# Side-chain swaps in an antibody against an Entotheonella DUF4926 protein

The starting antibody Fv covers a largely acidic surface of a DUF4926 domain-containing protein from Entotheonella. Its light chain lies over strands bearing exposed hydrophobic side chains, and its heavy chain meets an adjoining carboxylate-rich loop. All structures and outcomes here come from computational prediction, not from experiment.

Target: MMQKKPTCYDVVAVLQDVPDQGVKAGWVGTVVEVLDEDIFLVEFADTQGRTLLLPTLSGKKLLVLDALHAELTPV

Starting design: VH: EVQLVQSGGGLVQPGRSLRLSCTASGFTFSDRKMSWVRQAPGKGLEWVGFIRSKENSYTTEYAASVKGRFTISRDDSKSIAYLQMNSLKTEDTAVYYCTRYLDVHGYWGQGTLVTVSS VL: DVVMTQSPLSLPVTPGEPASISCRSSQSLLSSSGFNRLDWYLQKPGQSPQLLIYLAFLRASGVPDRFSGSGSGTDFTLKISRVEAEDVGVYYCMQSISDKSYTFGPGTKVDIK

In silico complex, binder last:
């Protein structure tokens, strides 16, 4: 599957653990800044919108969740 | 482990050329922008230029002080960034650093001295 | 072109005391997503520069919590809550708001009184 490069405000899933930043595979967060060509600031927040973690992650470790693919995340 | 190991440098006369190399390891080099920064003896840091990744068509940007004289290039198959310095001037005398701009670690090469003197 | 200035340019310090360094930019460093593209670097004597702070307030990996960054728009501050002897060196701010250039400030030399 072709992956779109993350951009600000994309919702992303983490594809592999990043232990040095306390991040686990399967987590879902929001890109809040693009730092470099392949480095993204990702916010993980609680249900009240308070920031829990704000790691910098390589795009290689992220899957962009598209609104057109909403059937992949049923609610 | 991320490493940026620099080579090249030395003493050259004004008007001559020199090429610096920066060999990267420990990361996917082809995905990253690579930058050059210099520091004249006893002076502050001056950004020289950068080269974008293959995905961004290897485009380059340069500081006004070097534009038209310096060329940044890369060989992704060897994980090497280059700084070609032509028409060198005495004011180009500096330690030259290669750096992978920004992650939480901020990796820099060890620096390579270029002395431009007659 | 973004012009960066720092004050003071020289800062004698006493170990154990706080220190504060100012950085100003000629243009806002605030990105469209609300982050300030302002980084702080330390160059210790004889060493390559090292990243201390990015996005104005986030500490780089391994940087002690006595270092903190603040500010927004055009005015930024680096604070050291309790200076240690190992903090001696030259501190540079740098802008990365432009997609065509980076610009360092002139540096602030921190040295023991």

Binder residues carry H: (heavy) or L: (light), target residues have no prefix, and numbering is sequential along each chain. Each candidate is compared with the working design, the best one so far.

## L:Phe57Tyr

L:Phe57, in CDR-L2, only grazes Leu54. Its swap to tyrosine is predicted to be neutral and is not kept. The contact remains marginal, so the added hydroxyl apparently contributes little.

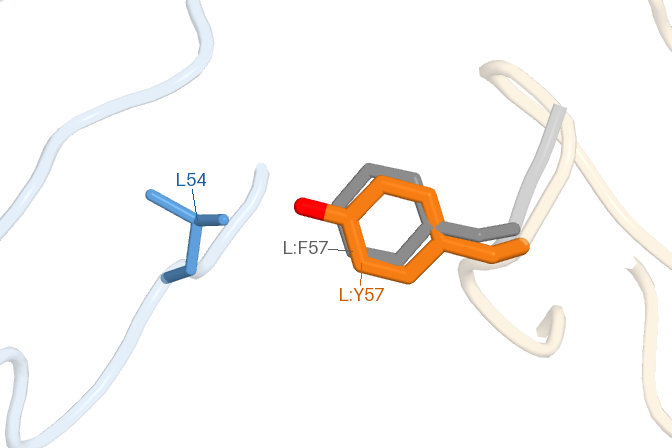
L:Phe57Tyr near Leu54, with the old side chain gray, the new one orange and target residues blue. The close-ups each come from a single predicted structure, whose polar contacts are dashed; the text counts only contacts that most of the models share.

## L:Tyr54Asp

The framework residue L:Tyr54 rests against Leu35 and Thr56. Aspartate here is predicted to be strongly deleterious. No reliable pose emerges, plausibly because a short, charged group replaces a ring covering a hydrophobic spot.

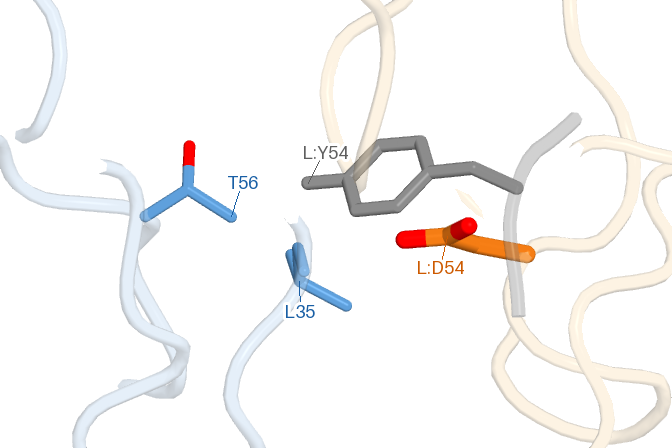
L:Tyr54Asp with Leu35 and Thr56.

## H:Ser53Asn and L:Arg37Trp

H:Ser53, in CDR-H2, hydrogen-bonds to Glu37. L:Arg37, in CDR-L1, forms a salt bridge with Glu33, bonds to the backbone of Val34 and Leu35, and lies against Leu35. Together the swaps are predicted to be strongly deleterious, leaving the pose uncertain. Tryptophan cannot reproduce arginine's polar network, although either swap could be responsible.

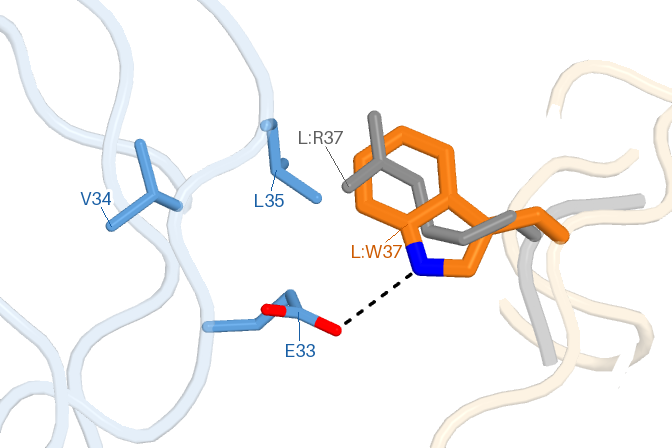
L:Arg37Trp with Glu33, Val34 and Leu35.

## H:Asp31Thr and L:Phe35Leu

H:Asp31, in CDR-H1, pairs with Lys60 but sits against the like-charged Asp38. L:Phe35, in CDR-L1, covers Val32, Glu33 and Leu41. This candidate is predicted to be deleterious. Threonine hydrogen-bonds to Asp38 but gives up the salt bridge, while leucine reaches only Glu33. Either loss may outweigh the relief of charge repulsion.

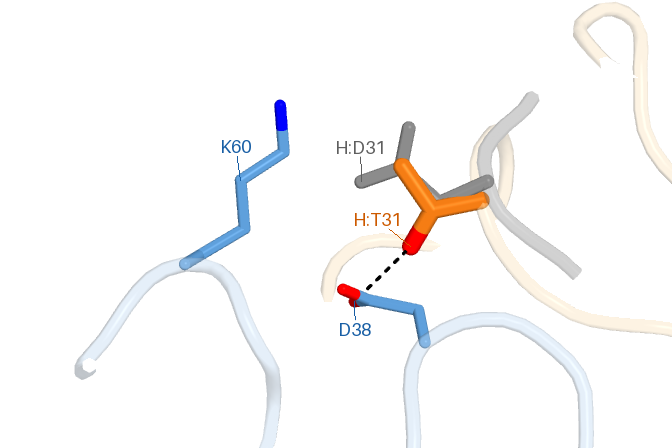
H:Asp31Thr with Asp38 and Lys60.

## H:Ser53Arg and L:Ser32Arg

These swaps replace H:Ser53, the partner of Glu37, and L:Ser32, which brushes Tyr9 from CDR-L1. The pair is predicted to be strongly deleterious, and no dependable pose is found. Arginine should complement an acidic surface, but it may be too large for the place H:Ser53 occupies.

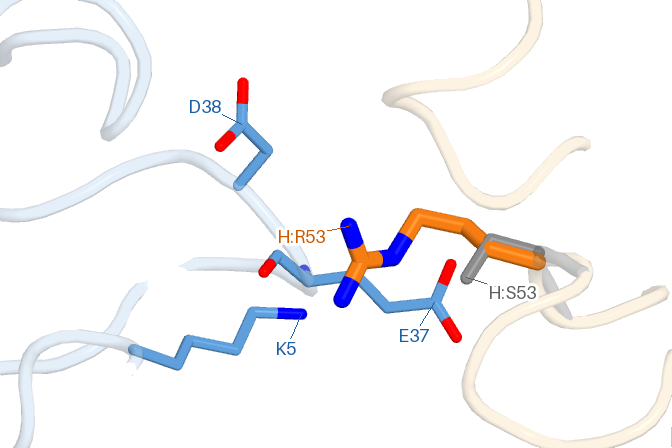
H:Ser53Arg, laid onto the earlier design's pose, with Lys5, Glu37 and Asp38.

## H:Lys33Tyr

H:Lys33, in CDR-H1, forms a salt bridge with Asp36 and meets Glu37 through packing and its own backbone. Tyrosine is predicted to be deleterious. It lies against Asp36 and Ile39 and hydrogen-bonds to Asp36 and the Asp38 backbone. The pose shifts: H:Phe27 reaches Asp20 and H:Asp31 reaches Ser58 and Lys61, while H:Arg32 leaves Asp36 and Ile39. The new contacts probably fail to make up for the lost charge pairing at Asp36.

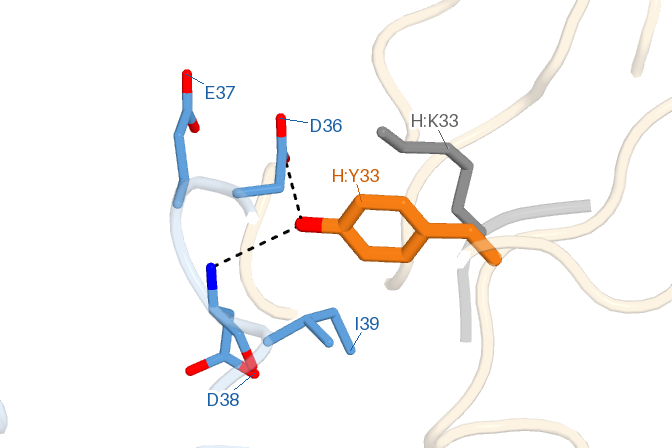
H:Lys33Tyr with Asp36, Glu37, Asp38 and Ile39, the old binder laid onto the new pose.

## L:Ser32Arg and L:Phe57Trp

L:Ser32 and L:Phe57 make only glancing contact, with Tyr9 and Leu54 respectively. Swapping both is predicted to be neutral, and neither is retained. Tryptophan settles against Leu54 and H:His105 gains a hydrogen bond to Asp20, but arginine finds no stable partner. Its apparent tolerance here suggests that H:Ser53Arg drove the earlier double-arginine result.

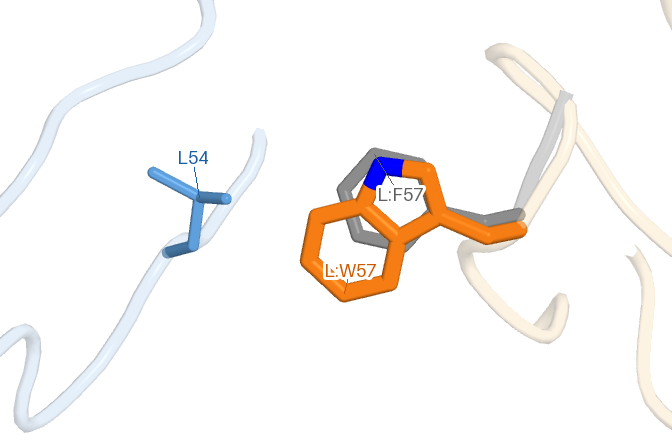
L:Phe57Trp with Leu54.

## L:Arg37Leu

This candidate changes only L:Arg37, which engages Glu33, Val34 and Leu35. Leucine is predicted to be strongly deleterious, with no well-defined pose. Like tryptophan, it offers hydrophobic surface but no charge, suggesting that this strand needs arginine's salt bridge and hydrogen bonds.

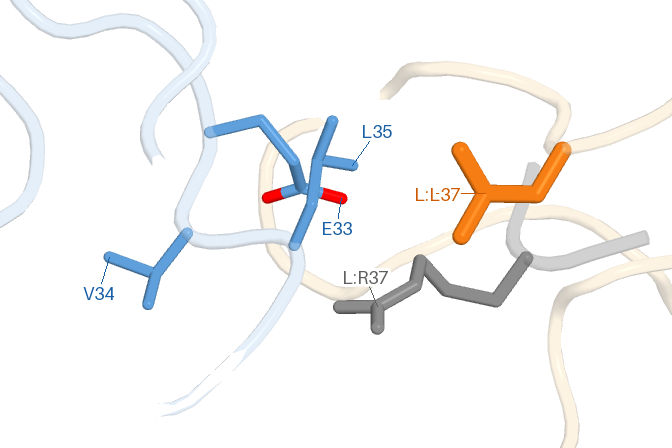
L:Arg37Leu with Glu33, Val34 and Leu35.

## L:Phe35Ile and L:Tyr102Asn

L:Phe35 spans Val32, Glu33 and Leu41, while L:Tyr102, in CDR-L3, skims Asp36. The combination is predicted to be deleterious. Isoleucine loses Val32, asparagine has no lasting contact, and H:Lys33 and H:Ser53 lose interactions with Glu37. Both aliphatic replacements for L:Phe35 cover less than the ring does, a possible cause, though neither is tested alone.

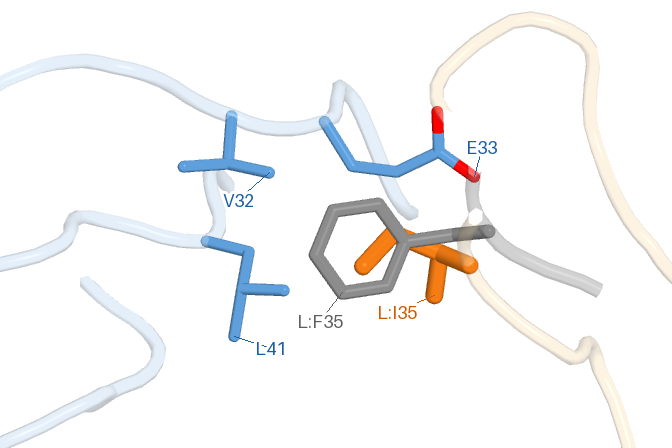
L:Phe35Ile with Val32, Glu33 and Leu41.

## H:Ser53Asp and H:Leu102Arg

H:Ser53 bonds to Glu37, and H:Leu102, in CDR-H3, lightly contacts Leu35, Asp36 and Ile39. These swaps are predicted to be deleterious. Arginine merely grazes Ile39, while the new aspartate and H:Glu55 both lie near Asp38. H:Lys33 and H:Arg52 gain salt bridges to Glu37, but hydrogen bonds to it are lost. Repulsion from the acidic loop is a likely contributor.

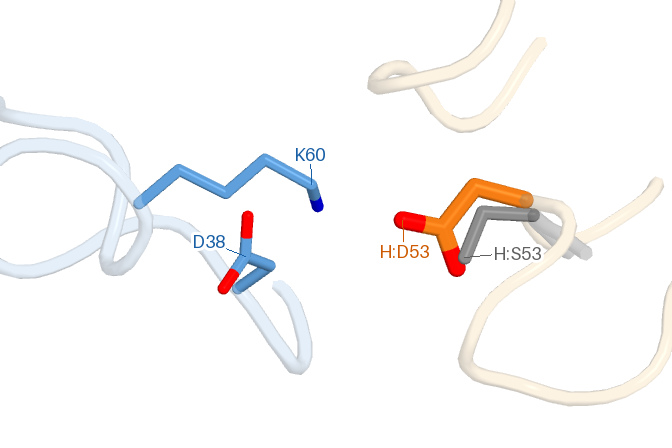
H:Ser53Asp with Asp38 and Lys60, the old binder laid onto the new pose.

## L:Ser31Gln and L:Tyr54Asp

L:Ser31, in CDR-L1, hydrogen-bonds to Glu33, and L:Tyr54 covers Leu35 and Thr56. The candidate is predicted to be strongly deleterious and has no reliable pose. L:Tyr54Asp does as much alone, so the glutamine's effect cannot be read.

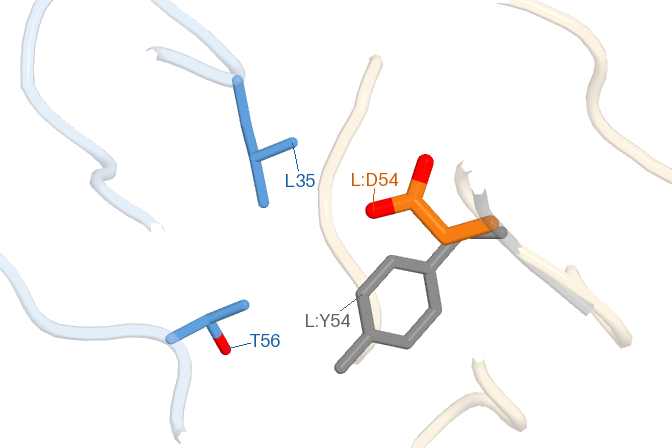
L:Tyr54Asp, laid onto the earlier design's pose, with Leu35 and Thr56.

## L:Tyr54Glu

Glutamate, which reaches farther than aspartate, now replaces the ring over Leu35 and Thr56. It too is predicted to be strongly deleterious, and the pose is unresolved. The cause could be lost aromatic packing, added negative charge, or both.

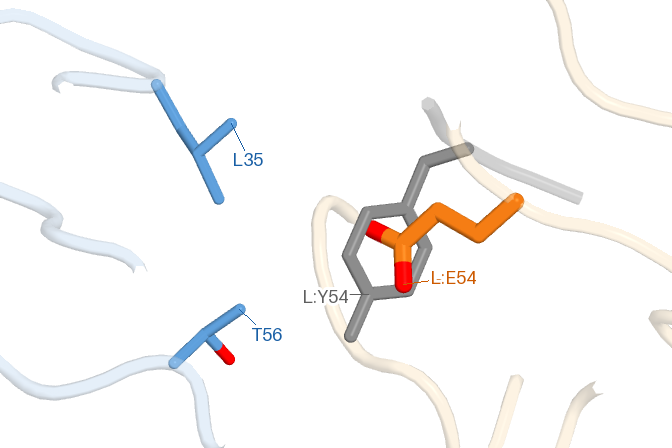
L:Tyr54Glu with Leu35 and Thr56.

## H:Tyr101Gln and H:Val104Tyr

In CDR-H3, H:Tyr101 leans on Asp36 and H:Val104 on Thr56. The pair of swaps is predicted to be beneficial, and this candidate becomes the working design. The new tyrosine keeps Thr56, extends to Asp20 and Gln21, and hydrogen-bonds to Asp20. Glutamine largely withdraws from Asp36, where H:Leu102 now packs. The wider footprint may explain the gain, but the swaps are not separated.

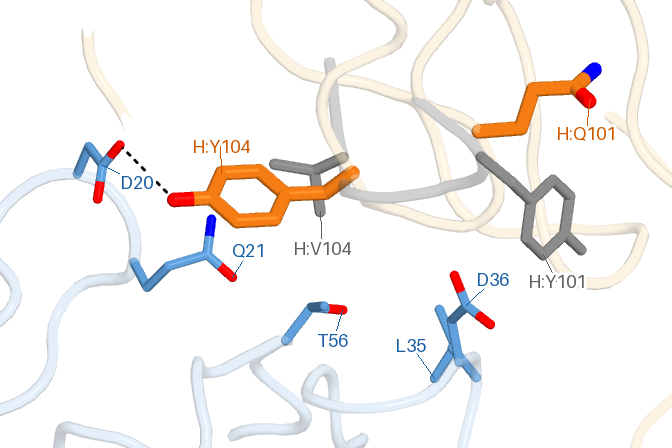
H:Val104Tyr and H:Tyr101Gln with Asp20, Gln21, Leu35, Asp36 and Thr56.

## H:Glu55Asn

H:Glu55, in CDR-H2, has only a faint contact with Lys5. Asparagine is predicted to be neutral and is not adopted. It makes no persistent contact, and the H:Lys33 backbone loses its bond to Glu37, evidently at little cost.

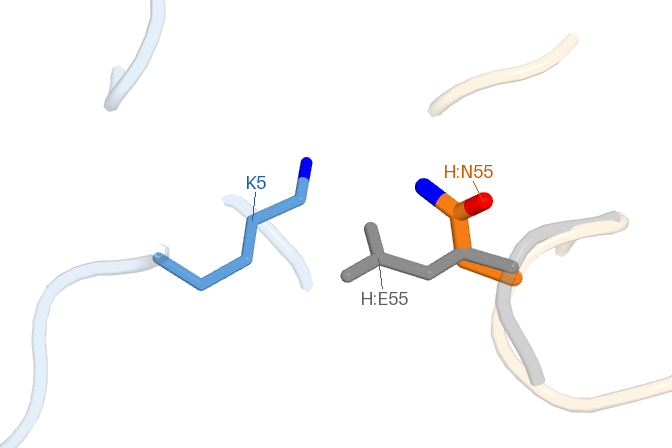
H:Glu55Asn near Lys5.

## H:Thr28Asp

H:Thr28, in CDR-H1, has no regular partner on the target. Aspartate is predicted to be beneficial and joins the working design. It forms a salt bridge with Lys61, and the pose shifts. H:Phe27 meets Asp20, H:Ser30 bonds to Lys60, and H:Asp31 meets Ser58 and escapes Asp38, while H:Arg32 leaves Asp36 and Ile39. The shift resembles that with H:Lys33Tyr, but here it probably pays because the lysine remains and a charge pair is added.

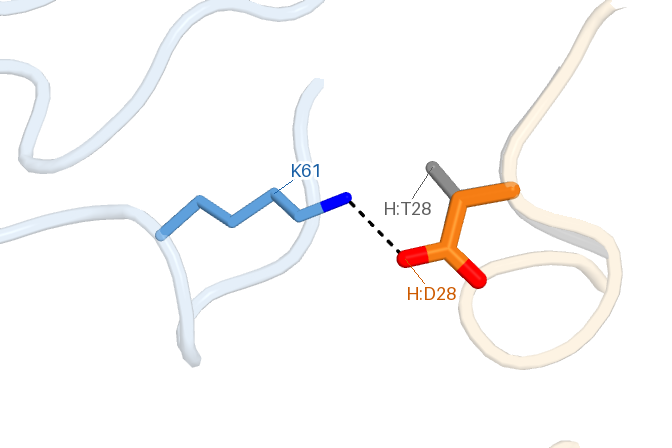
H:Thr28Asp with Lys61, the old binder laid onto the new pose.

## H:Asn56Ser and L:Ser32Thr

In the working design, H:Asn56 of CDR-H2 only skims Glu37 and Asp38, and L:Ser32 has no stable contact. Changing both is predicted to be beneficial, and both swaps are carried forward. Serine nestles against Glu37 and hydrogen-bonds to it, while H:Arg52 gains packing against Asp36 and Glu37 and a salt bridge to Glu37. Threonine finds no partner. The smaller serine may let the loop approach more closely, though its effect is not isolated.

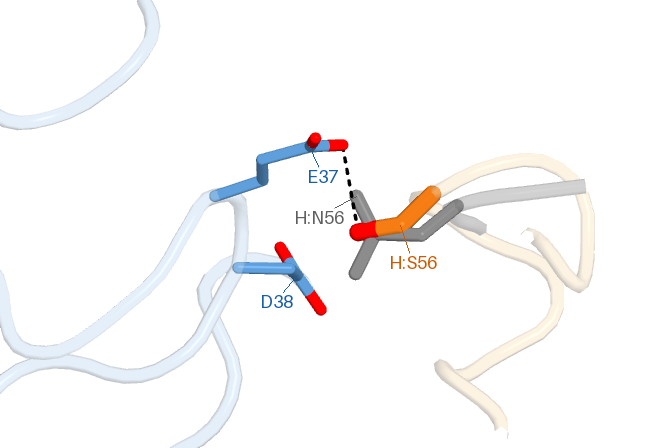
H:Asn56Ser with Glu37 and Asp38.

## H:Leu102Trp and L:Leu55Met

H:Leu102 now sits against Leu35, Asp36 and Ile39, with its backbone bonded to Thr56. L:Leu55, in CDR-L2, brushes Leu35 and Leu41. The swaps are predicted to be strongly deleterious. Tryptophan trades packing on Asp36 for Thr56, methionine meets Leu35, and L:Arg37 regains bonds to Glu33 and Val34. However, H:Asp103 loses its bond to Gln21 and H:Tyr104 leaves Leu35. Crowding is possible, but the contacts do not explain so large a drop.

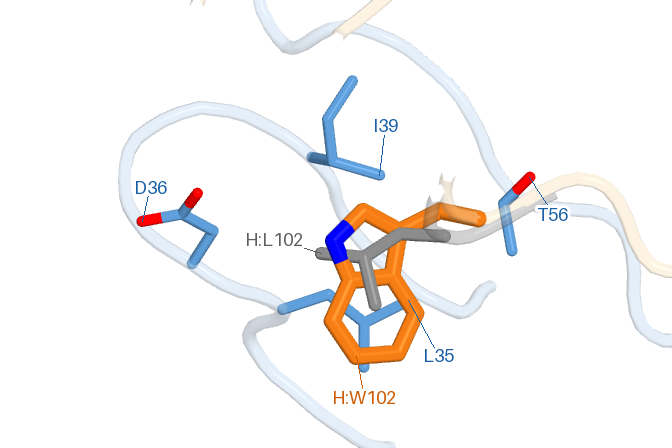
H:Leu102Trp with Leu35, Asp36, Ile39 and Thr56.

## The resulting design

The best design combines H:Thr28Asp, H:Asn56Ser, H:Tyr101Gln, H:Val104Tyr and L:Ser32Thr. It is predicted to be far better than the start, with a confidently modelled interface.

Final design: VH: EVQLVQSGGGLVQPGRSLRLSCTASGFDFSDRKMSWVRQAPGKGLEWVGFIRSKESSYTTEYAASVKGRFTISRDDSKSIAYLQMNSLKTEDTAVYYCTRQLDYHGYWGQGTLVTVSS VL: DVVMTQSPLSLPVTPGEPASISCRSSQSLLSTSGFNRLDWYLQKPGQSPQLLIYLAFLRASGVPDRFSGSGSGTDFTLKISRVEAEDVGVYYCMQSISDKSYTFGPGTKVDIK

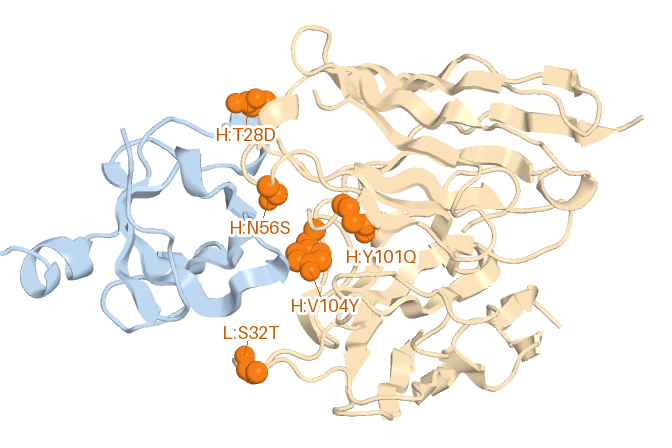
The final complex, with the target pale blue, the binder pale orange and side chains that differ from the start as orange spheres.

## What the predictions favor

The predictions favor matching charge locally. Asp36 and Glu37 suit the basic H:Lys33 and H:Arg52, with small hydroxyl side chains at H:53 and H:56. Lys60 and Lys61 suit acidic partners, notably H:Asp28 and H:Asp31. Asp20 pairs with H:Arg100, and Gln21 with H:Asp103.

On the strands, the favored arrangement has L:Arg37 at the Leu35 backbone, L:Ser31 and L:Ser33 at Glu33, and L:Phe35 over Val32 and Leu41. H:Leu102 and H:Tyr104 cover Leu35, with the tyrosine resting on Thr56 in the final pose.

The clearest things to avoid are acids at L:54, hydrophobic replacements for L:Arg37 and tyrosine in place of H:Lys33. Paired swaps also caution against larger or acidic residues at H:53, aliphatic ones at L:35 and bulky ones at H:102. L:32, L:57 and H:55 appear tolerant, but show no clear gain of their own.